The target is a DWNN domain-containing protein from Percomorphaceae, possibly a single domain of it, with the sequence: MAHIHYKFASKRSPDTVIFDGPHITLQELKRLIMEREKLRSGDCDLQITNSQTKEEFTDGEGLIAKGSSVIVRRIPVVGARSSSNSKIRNMYVFSRSSHM

The starting binder is a nanobody (VHH) of 126 residues: QVQLQESGGGLVQAGGSLRLSCAASERLNSRWIQGWFRQGPGKEREFAAAIMLSDDSTYYADSVKGRFTISRDNDKNTVYLQMNSLKPDDTAVYYCAATKPTKAIIVTSSKTSDYWGQGTQVTVSS

Here is the predicted structure of the unmutated complex.
């Protein structure tokens, strides 16, 4: 099983994502973290940065290698103008914001 | 179909120790993750500890780090939680849990556990 360690910059404790294969997509990593933290993509997005290289991951289909450690920050959602309880609408906003 | 049975709970004074056991109905191979969650009075169930059967890597909640130790005996299909320096805030029903992940998961999430024991009560008095 492969591992990625992530930590919110605002928190002391890291957590661990477990998966099969050599990497996971940025989009999937964000989805898992949002679900775990009970965050809605219509309300915020996540900035994810490699903790060693300081490189920000911005491509939702981009790959994050196993063994990476990342820092996670909550950021505002670009274009969030109304509250929405539709997951489809939230997914569109989330996907757009991941390029920032 | 995996069945999990906890034992070792009880009443203990603050500063004391207990060891919980979780027996599995069958041998769990290296693809499995086993762990412990707990639910205190009026609280949501929260992560306490986990062990990866692939390499014995262990994970702990901040609230128990340094006091609790998770371990296993593969020959007995049993996972243990050694709880030292117990505090009244450790009072909870402790649940053994197990999962064999088929997709990406977060170790501390209760949503990813497929199998649960019935729970064992731990009460820490001051």
């Amino acid at each position: 099983m492969a591992h990625i360690h992530y930590k919110f910059a605002s928190k002391r404790s890291p957590d661990t994502v477990i998966f099969d294969g050599p990497h996971i997509t940025l989009q999937e990593l964000k989805r898992l973290i949002m679900e775990r933290e009970k965050l809605r993509s219509g309300d915020c997005d996540l900035q994810i940065t490699n903790s060693q290289t300081k490189e920000e991951f911005t491509d939702g289909e981009g790959l994050i290698a196993k063994g990476s450690s990342v820092i996670v920050r909550r950021i505002p959602v670009v274009g969030a103008r109304s509250s929405s309880n539709s997951k489809i609408r939230n997914m569109y906003v989330f996907s757009r914001s991941s390029h920032m | 179909q995996v069945q999990l049975q906890e034992s070792g709970g009880g009443l203990v004074q603050a500063g004391g120790s207990l060891r919980l056991s979780c027996a599995a109905s069958e041998r769990l191979n290296s693809r499995w993750i086993q762990g412990w969650f707990r639910q205190g009075p009026g609280k949501e169930r929260e992560f306490a500890a986990a062990i990866m059967l692939s390499d014995d890597s262990t994970y702990y909640a901040d609230s128990v780090k340094g006091r609790f130790t998770i371990s296993r005996d593969n020959d007995k299909n049993t996972v243990y939680l050694q709880m030292n320096s117990l505090k009244p805030d450790d009072t909870a029903v402790y649940y053994c849990a197990a999962t064999k992940p088929t997709k990406a998961i977060i170790v501390t999430s209760s949503k990813t556990s497929d199998y649960w024991g019935q729970g064992t009560q731990v009460t820490v008095s001051s």

Residues are numbered sequentially along each chain, with no antibody numbering scheme. The site on the target comprises a strand running from D15 to F19, the N-terminal M1 and other neighboring strand and loop residues, and a helical face bearing L32 and R36.

The nanobody's CDR3 lies along this strand, with binder I105 and V107 forming backbone hydrogen bonds to target I18 and T16. Between them, binder I106 rests against target Y6, L32 and R36, and just beyond, binder T108 hydrogen-bonds to target D15 and R36. CDR2 covers target M1, T16 and I18, while binder R31 in CDR1 forms a salt bridge with target D20.

Nothing here is measured in the laboratory: the structures are computed, and each effect is judged from the predicted interface. Each step makes one or more substitutions in the working design, the best sequence so far, and is compared with it.

## Step 1: I106P

With I106P, the binder is predicted to grip the target far worse. This CDR3 isoleucine lies against target Y6, L32 and R36, whereas the proline variant cannot be placed on the target with confidence. Proline offers less hydrophobic surface and fits poorly in a paired strand, so it probably both weakens the packing and distorts the backbone on either side. I106 stays.

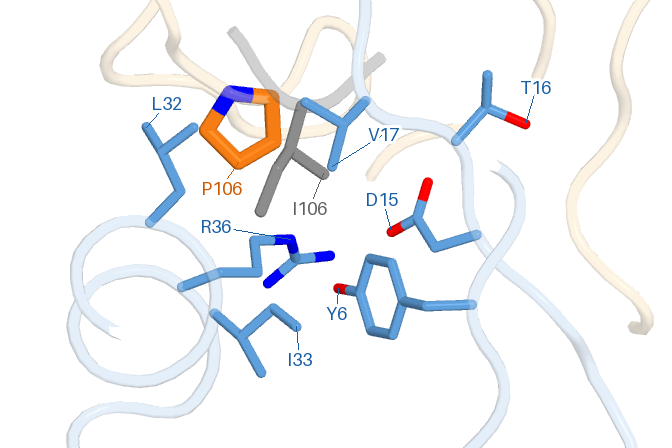
I106P laid onto the earlier design's pose near target Y6, L32 and R36, with the old side chain gray, the new one orange and target residues blue. Dashes in these pictures mark polar contacts in a single prediction; the text goes by what most predictions agree on, which may be fewer bonds.

## Step 2: M52L

Predicted binding after M52L is better than that of the working design. The CDR2 methionine packs against target M1 and I18, while the leucine only grazes H3 and I18. Leucine is similarly hydrophobic and less flexible, which may help, but the lighter contacts do not explain the gain. M52L is carried forward.

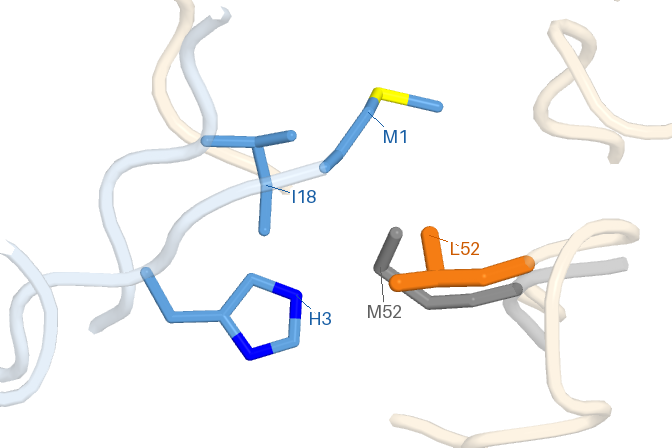
M52L with target M1, H3 and I18.

## Step 3: A104S

In mutant A104S, predicted target binding is greatly diminished. Binder A104, in CDR3, brushes a mostly hydrophobic patch of target V17, I18, F19, I24, E28 and L32. With serine, no reliable complex emerges. The added hydroxyl is small, but it probably has to shed water without finding a good hydrogen-bonding partner in these surroundings. The alanine is retained.

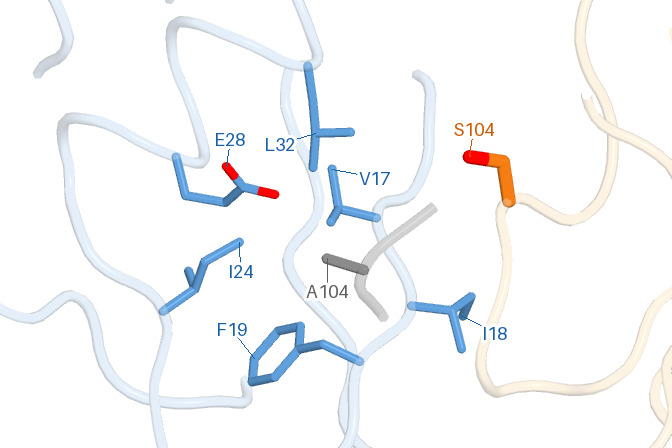
A104S laid onto the earlier design's pose, with target V17, I18, F19, I24, E28 and L32.

## Step 4: K103R/S109D

With K103R/S109D in CDR3, the binder is expected to hold the target better. At binder position 103, arginine sits close to the like-charged target R31, just as lysine does. At position 109, a serine that only skims target R36 becomes an aspartate that packs against it. A negative charge beside that arginine is a plausible source of the gain, although the pair of substitutions leaves the credit unassigned. Both enter the working design.

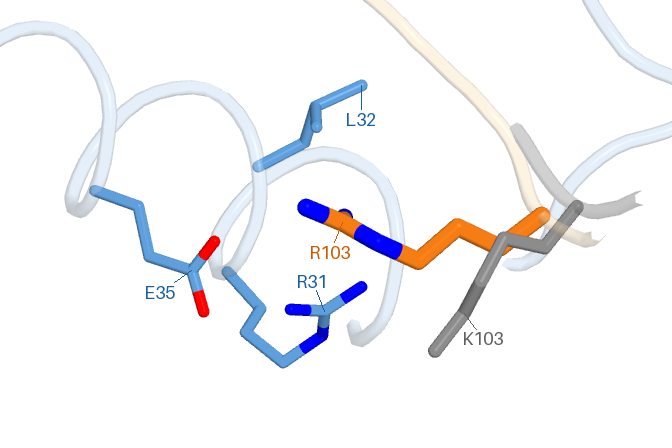
K103R with target R31, L32 and E35.

## Step 5: Y59W/I106H/V107S

Modelled binding after Y59W/I106H/V107S is far worse than that of the working design. Beforehand, binder Y59 in CDR2 covers target T16 and I18, I106 lies against Y6, D15, L32 and R36, and V107 pairs with and packs against T16. Afterward, the binder's position is uncertain. Histidine and serine make a hydrophobic stretch of CDR3 more polar, and tryptophan adds bulk, so any of the three could be responsible. None is kept.

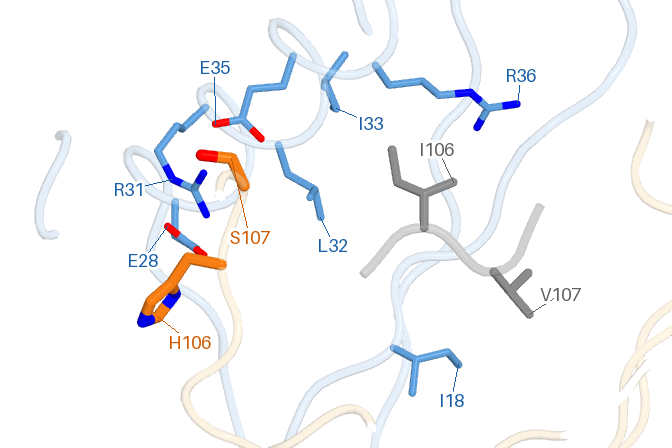
I106H and V107S laid onto the earlier design's pose, with target residues including I18, L32 and R36.

## Step 6: R103N

In mutant R103N, computed target binding is sharply reduced. Asparagine removes the positive charge that binder R103 holds near target R31, which might seem helpful, yet the variant has no dependable binding geometry. The contacts do not account for this. Lysine and arginine both serve here, so a long, basic side chain may matter to the loop's shape or its wider electrostatic setting. R103 remains.

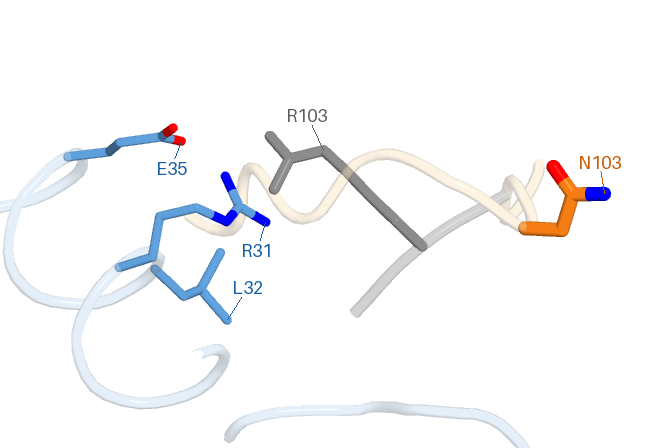
R103N laid onto the earlier design's pose, with target R31, L32 and E35.

## Step 7: T108S

With T108S, the binder is predicted to grip the target better. Serine keeps the hydroxyl of this CDR3 threonine, along with its hydrogen bonds to target D15 and R36. Elsewhere, binder L52 now packs against target I18. Losing the threonine methyl group may let the binder settle more comfortably without sacrificing the polar contacts. T108S is carried forward.

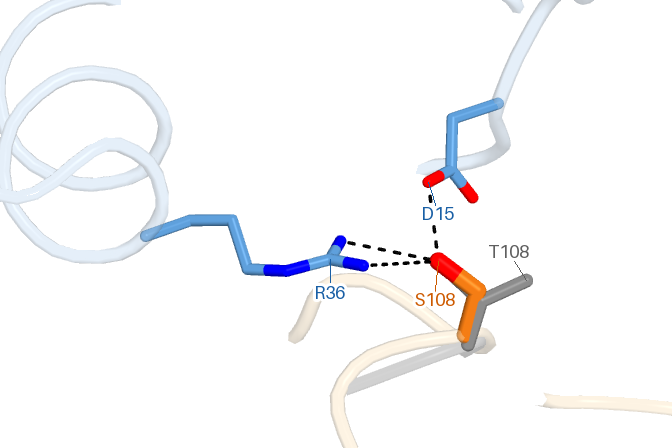
T108S with target D15 and R36.

## Step 8: K111D

Predicted binding after K111D is far worse than that of the working design. Binder K111, in CDR3, lies near target K38, so reversing its charge could in principle turn repulsion into attraction. Instead, the aspartate makes no consistent contact with the target, and the binder shifts position. The lysine may help organize the loop, but its contacts offer no explanation. K111 stays.

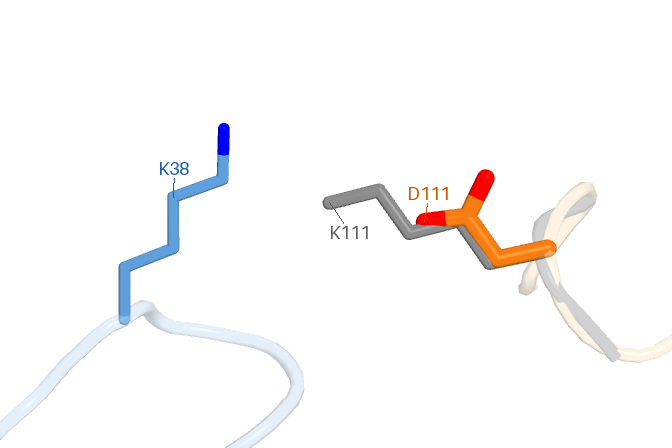
K111D with target K38.

## Step 9: R31N/K111Q

In mutant R31N/K111Q, expected target binding is greatly diminished. In the current working design, binder R31 only grazes target M1, and binder K111 still neighbors target K38. With both made neutral, the model finds no convincing placement. The effects cannot be separated, though the result agrees with step 8 in suggesting that the lysine is useful despite the like charge nearby. Both substitutions are discarded.

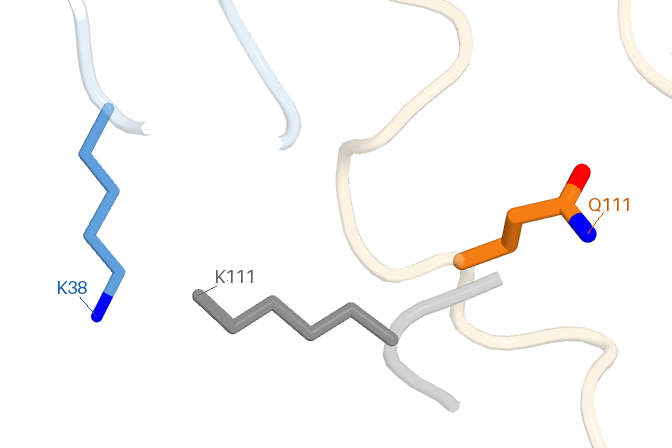
K111Q laid onto the earlier design's pose, with target K38.

## Step 10: I106Y

With I106Y, the binder is modelled to hold the target far worse. The isoleucine's packing among target Y6, D15, L32 and R36 gives way to an ill-defined complex. Tyrosine is larger, flat and tipped with a hydroxyl, and probably cannot fit the same space. Taken with the proline and histidine variants, this suggests a position selective for aliphatic side chains of a particular shape. I106 is retained.

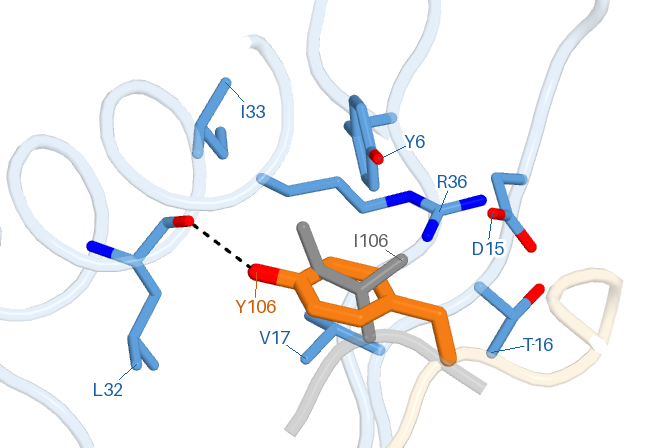
I106Y laid onto the earlier design's pose, with target residues including Y6, D15, L32 and R36.

## Step 11: Y59V/I106V

Computed binding after Y59V/I106V is worse than that of the working design. Binder Y59 packs against target T16 and I18, but valine only brushes P14, D15 and T16. Binder V106 keeps the isoleucine's contacts with target Y6, L32 and R36 and loses D15.

Neighboring residues make up some ground: binder A104 packs against target L32, V107 against I18, and S108 adds a backbone hydrogen bond with D15. Valine thus appears more tolerable at 106 than the ring-bearing residues, but the smaller side chains probably leave one or both positions underfilled. Neither substitution is kept.

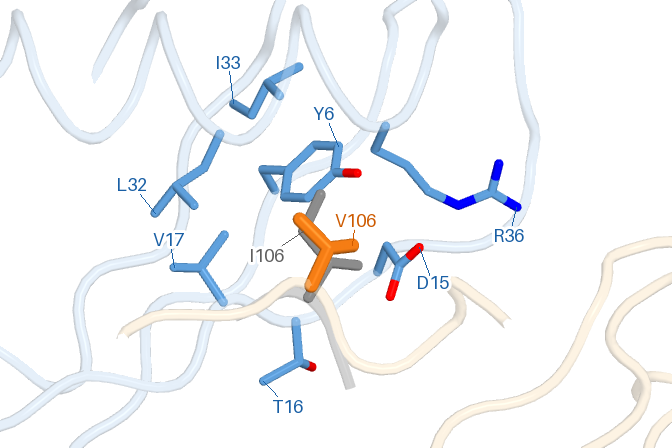
I106V with target residues including Y6, D15, L32 and R36.

## Step 12: L53G/P101L/A104P

In mutant L53G/P101L/A104P, predicted target binding is enhanced. Binder position 53, in CDR2, has no lasting target contact before or after. In CDR3, P101 packs only against target M1, whereas leucine also reaches I18 and F19. At 104, the light touches of alanine become firm packing of proline against target F19 and I24. Binder L52 and S54 also gain packing against target M1, and S108 gains a backbone hydrogen bond with R36.

Fuller nonpolar coverage around target F19 is a likely explanation, and proline may stiffen the loop as well, but no substitution is isolated. All three enter the working design.

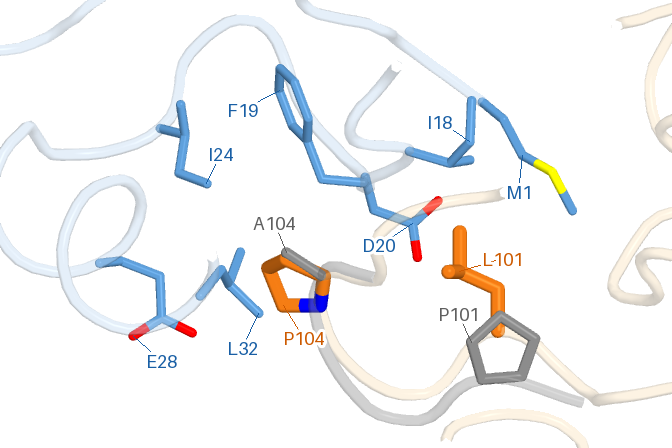
A104P and P101L with target residues including M1, I18, F19 and I24.

## Step 13: I33L

With I33L in CDR1, the binder is predicted to grip the target worse. Binder I33 packs against target M1 and I18, and leucine retains only I18. Binder L52 and L101 also lose their packing against I18, and S54 against M1, although V107 gains contact with I18. Since the two side chains are isomers, the likely cause is shape: moving the branch point seems to unsettle an interlocking cluster. The isoleucine stays.

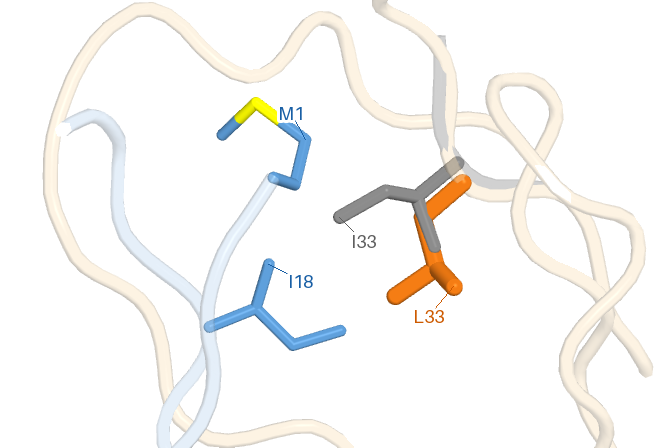
I33L with target M1 and I18.

## Step 14: L101F/D109S

Expected binding after L101F/D109S is worse than that of the working design. At binder position 101, phenylalanine keeps the leucine's contacts with target M1, I18 and F19 and extends to D20. Binder V107 picks up target I18, but L52 and S54 lose M1, and Y59 loses I18. At 109, serine makes only glancing contact with target R36, against which the aspartate packs.

The ring may push CDR2 away, and the loss of the acid may also cost something, consistent with step 4. Either could account for the decline, and neither substitution is kept.

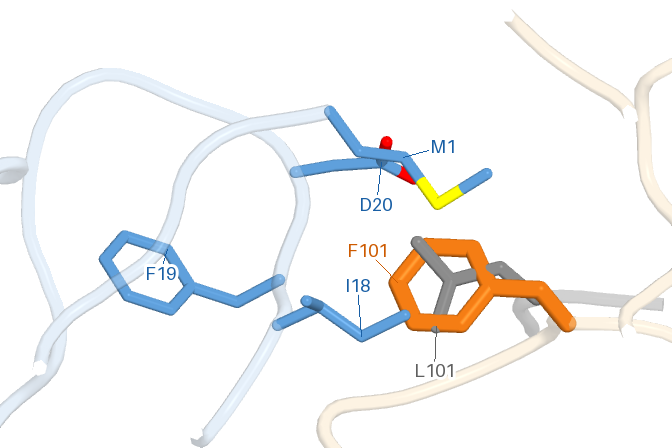
L101F with target M1, I18, F19 and D20.

## Step 15: R31F/L52V

In mutant R31F/L52V, modelled target binding is diminished. Binder R31 forms a salt bridge with target D20 in the working design, and phenylalanine trades it for packing against M1. The shorter valine at 52 keeps target M1 but loses I18. Binder I33 and S54 stop packing against M1, although S54 now hydrogen-bonds to its backbone and V107 gains I18. The lost charge pair and the looser cluster are both plausible causes. R31 and L52 remain.

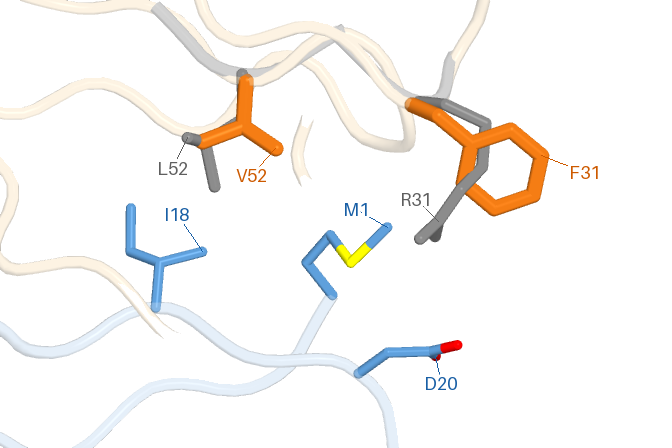
L52V and R31F with target M1, I18 and D20.

## Step 16: L52F/P104K

With L52F/P104K, the binder is expected to hold the target far worse. Binder L52 sits against target M1 and I18, and P104 against F19 and I24, but the variant has no trustworthy placement. Phenylalanine may crowd the first patch, while lysine brings a long, charged chain to the second. The result fits the aversion to polarity at 104 suggested by step 3, without showing which substitution is responsible. Both are discarded.

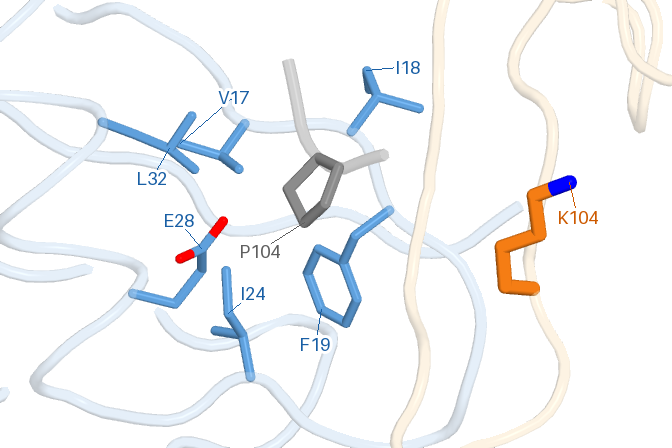
P104K laid onto the earlier design's pose, with target residues including F19, I24 and L32.

## Step 17: I105L

Predicted binding after I105L is on par with that of the working design. This CDR3 residue keeps its backbone hydrogen bonding with target I18, and leucine adds packing against the same residue without a clear benefit. The position appears to contribute mainly through its backbone, which either side chain can present. The working design keeps I105.

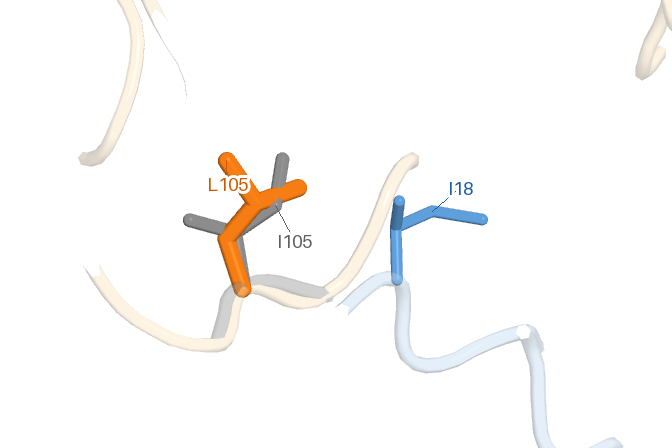
I105L with target I18.

## The resulting design

The best design is the one reached in step 12, carrying M52L/L53G/P101L/K103R/A104P/T108S/S109D. Its interface is modelled with confidence, and its predicted binding is far better than that of the starting nanobody.

Its sequence is: QVQLQESGGGLVQAGGSLRLSCAASERLNSRWIQGWFRQGPGKEREFAAAILGSDDSTYYADSVKGRFTISRDNDKNTVYLQMNSLKPDDTAVYYCAATKLTRPIIVSDSKTSDYWGQGTQVTVSS

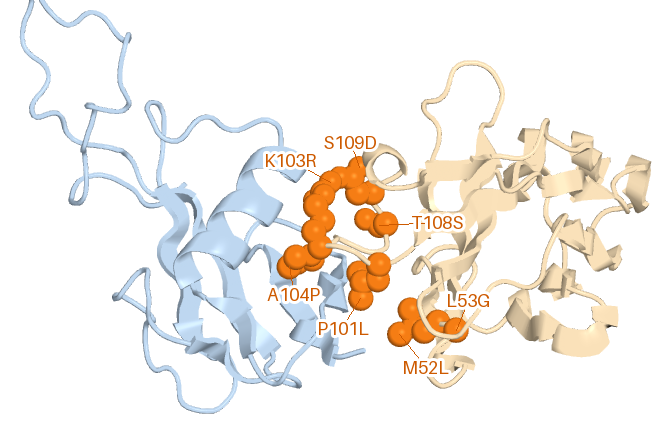
The whole final complex, with the target pale blue, the binder pale orange and side chains that differ from the start shown as orange spheres.

## What the target wants

The predictions favor a CDR3 that pairs with the target strand at T16 and I18 through binder positions 107 and 105. Position 105 accepts isoleucine or leucine. Position 106, facing target Y6, L32 and R36, does best with isoleucine, and proline and tyrosine should be avoided there.

They also favor closely fitted nonpolar side chains over target M1, T16, I18, F19 and I24, supplied by binder I33, L52, Y59, L101 and P104. Shape matters in this cluster, and variants with aromatic rings at 52 or 101 fare worse, though only in combination with other substitutions. Position 104 is best kept compact and nonpolar.

Around this core, the favored design presents a small hydroxyl at 108 to target D15 and R36, an aspartate at 109 beside R36, and an arginine at 31 opposite D20. Of these, only the serine at 108 is tested alone. The predictions also favor keeping basic residues at binder positions 103 and 111, even though like charges on the target lie close by.